# Side-chain replacements in a minibinder for a YCII-related protein

The target was a YCII-related domain-containing protein from *Saccharomonospora*.

Target sequence: MYVVLLTYTAPLQEIDYALPDHVEWLAKQYEHEYLLASGRREAHLGEVLLARPMPRGKLDAVLASDPLALANLAHHEVIDFVVTRTAAQLRELNESITH

Starting binder: DLEEEIRFVRRRARRSRRRFRRAIRDLRREIRREPDPDSEDARYLRSLLRSVKRLARKHRRVFRRALRELRRELRRERRRRRRRRRR

Every structure and every shift in binding described here came from computation, and none was checked by experiment.

## 1. Positions 23 and 30

The first mutant changed the binder's Ala23 to Leu and Glu30 to Asp, and it ranked far below the starting design, our baseline. In helix 1, Ala23 had rested against target Ala64, and Glu30 against target Gly57 and Lys58. The mutant could not be placed reliably. Leucine may have crowded a tight spot, though the shorter aspartate could also have contributed.

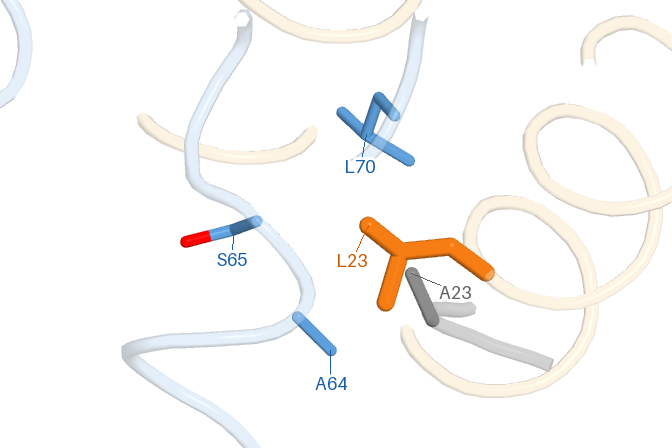
Binder Ala23 to Leu near target Ala64, Ser65 and Leu70, with the old side chain gray, the new one orange and target residues blue. Throughout, dashed lines are the polar contacts of just the one model drawn; a bond that most other predictions lack is treated as absent in the text.

## 2. Positions 29, 34 and 48

With Arg29 to His, Glu34 to Asp and Leu48 to Val, computed binding held about level. His29 made no lasting contact, and Asp34, in the loop, lost the salt bridge to target Lys58. In helix 2, Val48 gave up target Val62 and only grazed target Ser65. Apparently none of the lost contacts was essential.

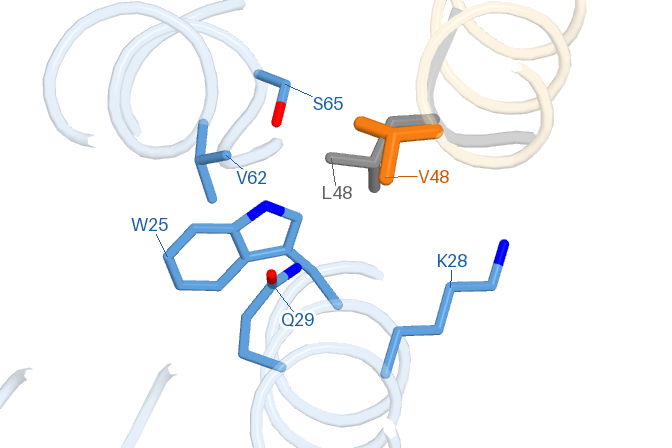
Binder Leu48 to Val, with target Trp25, Lys28, Gln29, Val62 and Ser65.

## 3. Positions 40, 54 and 58

Next came Glu40 to Ala, Arg54 to Lys and Lys58 to Leu, all in helix 2, and the mutant scored alongside the baseline. Binder Lys58 had formed a salt bridge with target Asp21, while Arg54 had sat near the similarly charged target Lys28. Both interactions vanished, so loss and relief may have cancelled. Ala40 lost only a faint contact with target His32.

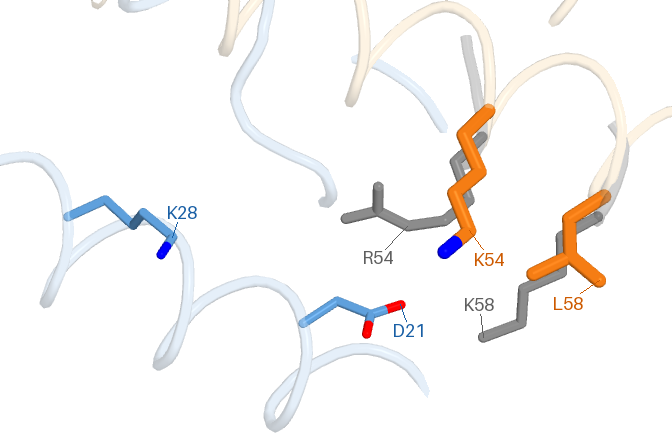
Binder Arg54 to Lys and Lys58 to Leu, with target Asp21 and Lys28.

## 4. Positions 26, 34 and 40

Asp26 to Gln, Glu34 to Phe and Glu40 to Ala decreased predicted affinity. Gln26 still lay against target Ala61, but the other two made no lasting contact. Both Ala40 and loss of the loop's salt bridge had been tolerated before, so the contacts left this drop unexplained.

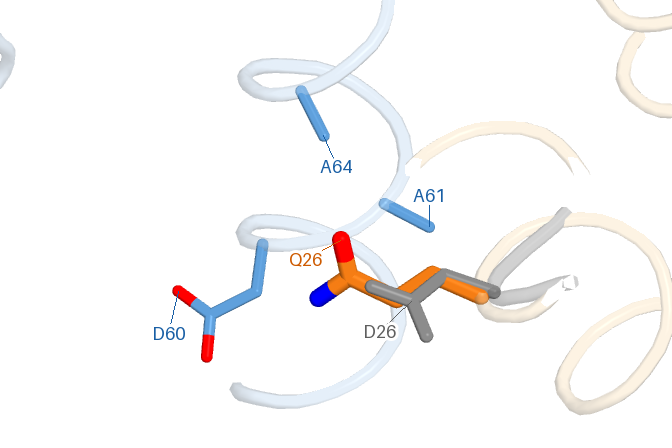
Binder Asp26 to Gln, with target Asp60, Ala61 and Ala64.

## 5. Positions 20, 27 and 34

After Phe20 to Tyr, Leu27 to Met and Glu34 to Lys, computed binding went down sharply, and no dependable arrangement emerged. Phe20 and Leu27 had given helix 1 nonpolar contacts with target Leu70 and Ala61, respectively. Lys34 put a positive charge where glutamate had paired with target Lys58. Disturbed packing and repulsion were both plausible causes.

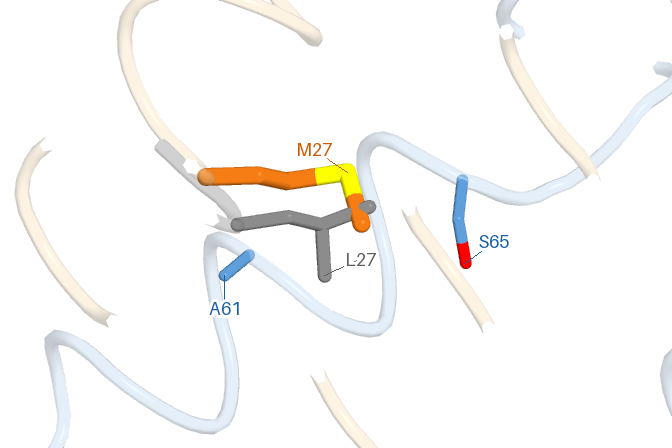
Binder Leu27 to Met, with target Ala61 and Ser65.

## 6. Positions 23, 40 and 55

The mutant carrying Ala23 to Gly, Glu40 to Trp and Leu55 to Ala scored far below the baseline. Its position on the target was uncertain. Glycine removed the methyl group facing target Ala64 and tends to loosen helices, while alanine shortened the side chain meeting target Pro67. Tryptophan added bulk near target His32. Any of these could have hurt.

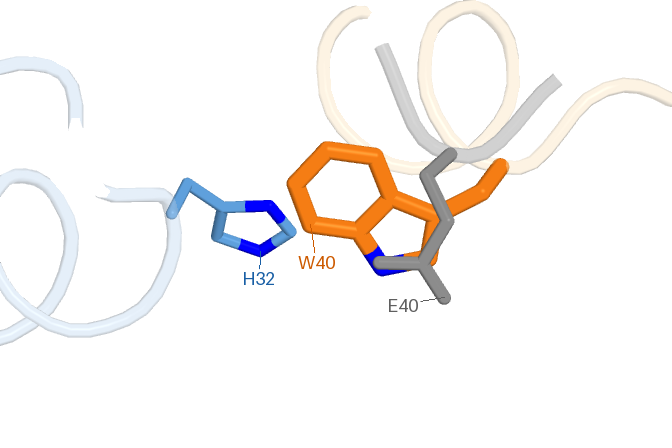
Binder Glu40 to Trp near target His32, with the mutant overlaid on the earlier design's pose.

## 7. Positions 19 and 62

With Arg19 to Asn and Val62 to Asp, predicted affinity increased, and this mutant became the baseline. Arg19, in helix 1, had touched target Leu70 and hydrogen-bonded to target Asn72. Asn19 kept the Leu70 contact but bonded to the backbone of target Ala69, which a short amide may suit. Binder position 62 made no lasting contact either way, so Asn19 was the likelier contributor, though it was not isolated.

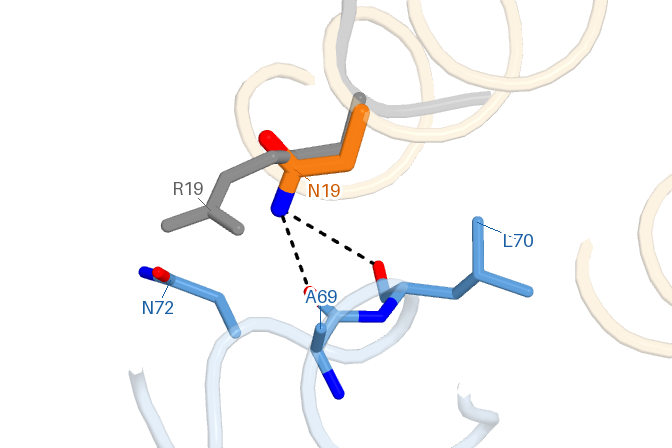
Binder Arg19 to Asn, with target Ala69, Leu70 and Asn72.

## 8. Positions 20, 48 and 62

We then had Phe20 to Trp, Leu48 to Glu and Asp62 to Glu, which together ranked lower. Trp20 still met target Leu70, and Glu62 brushed target Tyr17. Glu48 traded nonpolar contact with target Val62 for a salt bridge to target Lys28 and a hydrogen bond to target Ser65. Those bonds may not have repaid the cost of partly burying a charge.

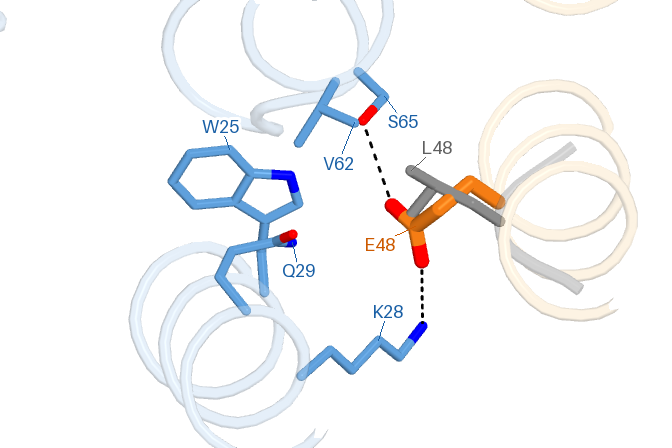
Binder Leu48 to Glu, with target Trp25, Lys28, Gln29, Val62 and Ser65.

## 9. Positions 22 and 48

Arg22 to Lys and Leu48 to Lys sent computed binding steeply down. Lys22 merely skimmed target Ala64. Lys48 left target Val62 and lay against target Trp25 and Ser65. Both charges had now fared poorly at position 48, suggesting a preference for nonpolar side chains, although neither was tested alone.

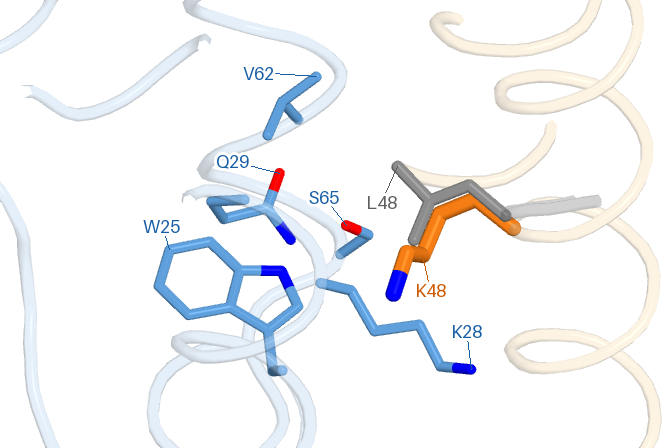
Binder Leu48 to Lys, with target Trp25, Lys28, Gln29, Val62 and Ser65.

## 10. Positions 40, 45 and 48

For Glu40 to Ser, Leu45 to Met and Leu48 to Met, predicted affinity was essentially unchanged. Ser40 loosened the contact with target His32, and position 45 stayed marginal. Met48 kept contact with target Val62, consistent with that nonpolar preference.

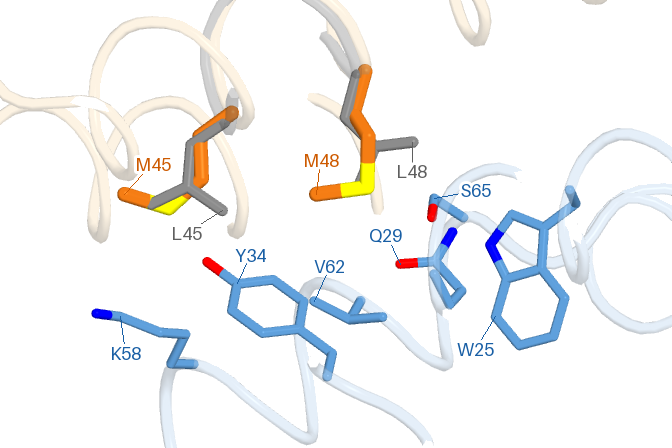
Binder Leu48 to Met and Leu45 to Met, with target Trp25, Gln29, Tyr34, Lys58, Val62 and Ser65.

## 11. Positions 23 and 34

Ala23 to Leu, this time with Glu34 to Asn, ranked far lower. Leu23 reached beyond target Ala64 to Ala61, Ser65 and Leu70, yet binder Ser16 and Asn19 lost their hydrogen bonds to the target backbone. The extra bulk may have pushed helix 1 out of position. Asn34 also lost the salt bridge to target Lys58, but that loss had been tolerated with aspartate.

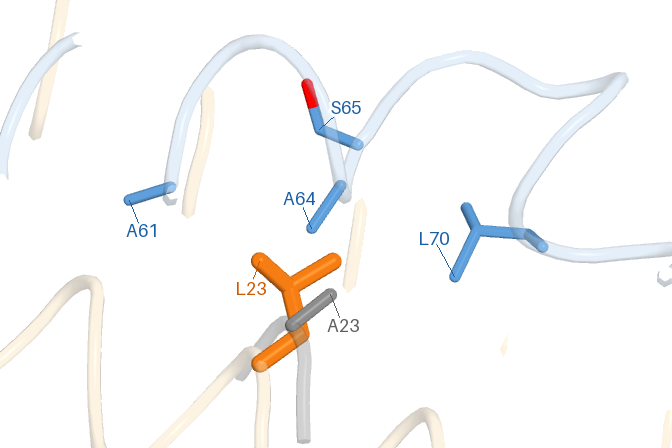
Binder Ala23 to Leu, with target Ala61, Ala64, Ser65 and Leu70.

## 12. Positions 15, 26 and 56

Computed binding went up with Arg15 to Lys, Asp26 to Leu and Ala56 to Arg, and all three entered the baseline. Lys15 settled against target Asn72, which arginine had only grazed. Leu26 put a nonpolar group against target Ala61 and removed a negative charge near target Asp60, both plausibly helpful. Arg56 made no lasting contact. The credit could not be divided among them.

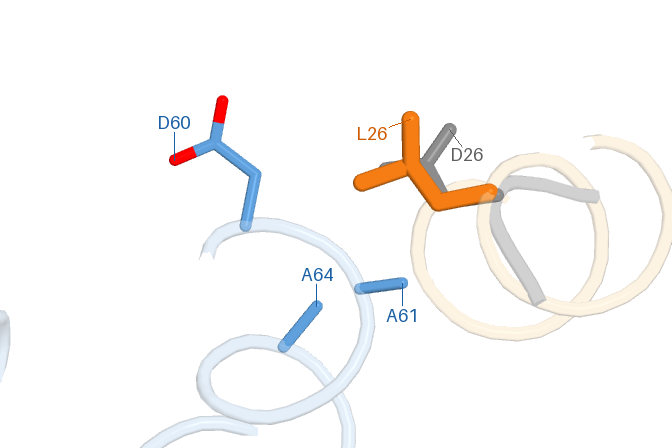
Binder Asp26 to Leu, with target Asp60, Ala61 and Ala64.

## 13. Positions 44 and 55

Tyr44 to His and Leu55 to Tyr scored about even with the baseline. His44 preserved tyrosine's contacts with target Lys28, His32 and Tyr34, and its hydrogen bond to target Gln29. Tyr55 extended from target Pro67 to Asp21 and Leu70, and hydrogen-bonded to target Glu24. The broader contact brought no net predicted gain.

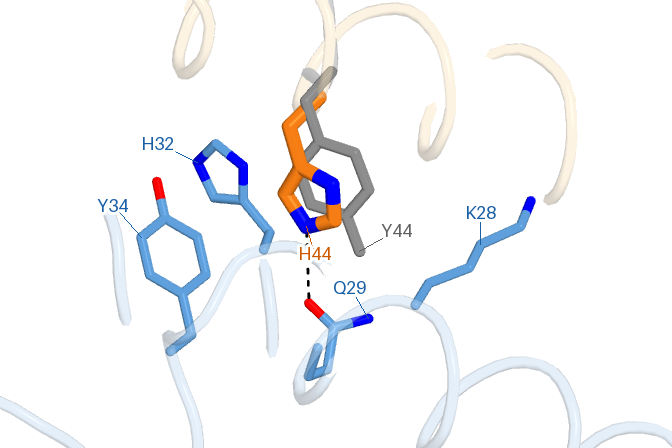
Binder Tyr44 to His, with target Lys28, Gln29, His32 and Tyr34.

## 14. Positions 9, 30 and 77

With Val9 to Ala, Glu30 to Ala and Glu77 to Val, the ranking hardly moved. Binder positions 9 and 77 made no lasting contact before or after. Ala30 only skimmed target Gly57, Lys58 and Ala61, while binder Leu26 picked up target Asp60. Glutamate's longer reach seemed dispensable.

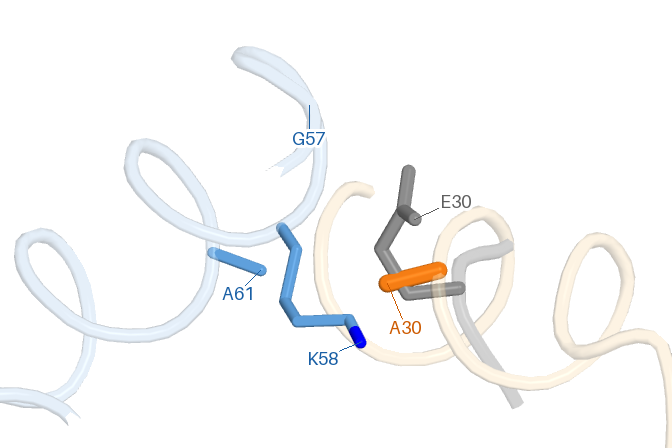
Binder Glu30 to Ala, with target Gly57, Lys58 and Ala61.

## 15. Positions 30 and 66

Glu30 to Ala, paired with Ala66 to Phe, left computed binding about where it was. Ala30 again touched the target only lightly. Despite its large ring, Phe66, in helix 2, found no lasting partner.

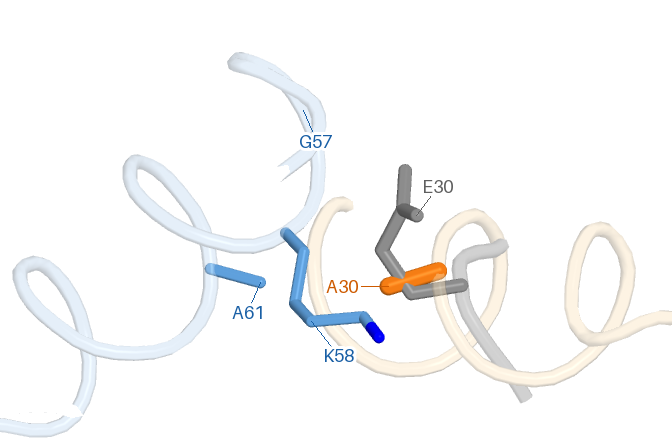
Binder Glu30 to Ala, again with target Gly57, Lys58 and Ala61.

## 16. Positions 55, 63 and 66

The mutant combining Leu55 to Tyr, Phe63 to His and Ala66 to Phe scored above the baseline and replaced it. Tyr55 covered target Asp21, Pro67 and Leu70. Phe66 now lay against target Gln13, Glu14 and Tyr17, and binder Val9 and Arg12 gained contacts too. Each aromatic replacement had appeared in a neutral mutant, so the gain may have required both, or help from His63, which itself made no lasting contact.

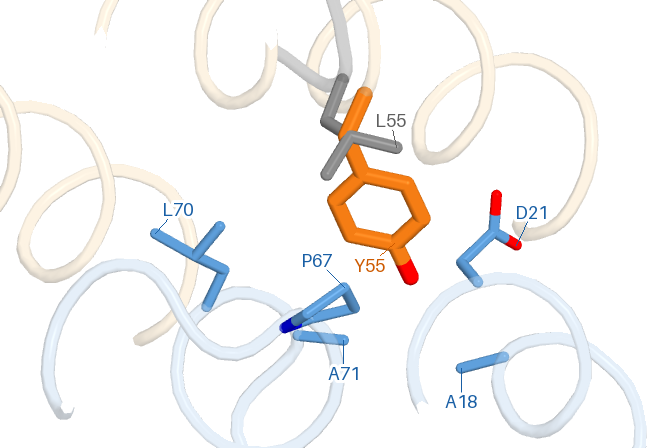
Binder Leu55 to Tyr, with target Ala18, Asp21, Pro67, Leu70 and Ala71.

## What the predictions favored

That last mutant was the best overall and ranked far above the start, with a confidently modelled interface. It carried Lys15, Asn19, Leu26, Tyr55, Arg56, Asp62, His63 and Phe66.

Final binder: DLEEEIRFVRRRARKSRRNFRRAIRLLRREIRREPDPDSEDARYLRSLLRSVKRYRRKHRRDHRRFLRELRRELRRERRRRRRRRRR

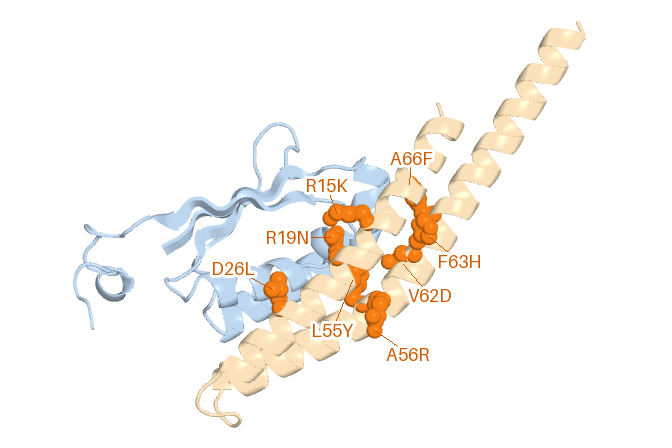
The final complex, with the target pale blue, the binder pale orange and side chains differing from the start as orange spheres.

Along binder helix 1, the predictions favored alanine at 23 against target Ala64, flanked by nonpolar Phe20, Leu26 and Leu27 against target Leu70 and Ala61. Short, polar Ser16 and Asn19 bonded to the target backbone, while Arg12 paired with target Glu14.

Along helix 2, they favored a ring at 44 that could hydrogen-bond to target Gln29, a nonpolar side chain at 48, and aromatics at 55 and 66 together with His63. Binder Asp41 and Val52 kept their contacts with target Lys58 and Leu70, respectively, but were never varied.

They disfavored mutants with leucine or glycine at 23, either charge at 48, or a larger ring at 20. Position 34 did best as an acid, even though its salt bridge seemed dispensable. Because replacements always came in groups, each of these preferences remained an inference.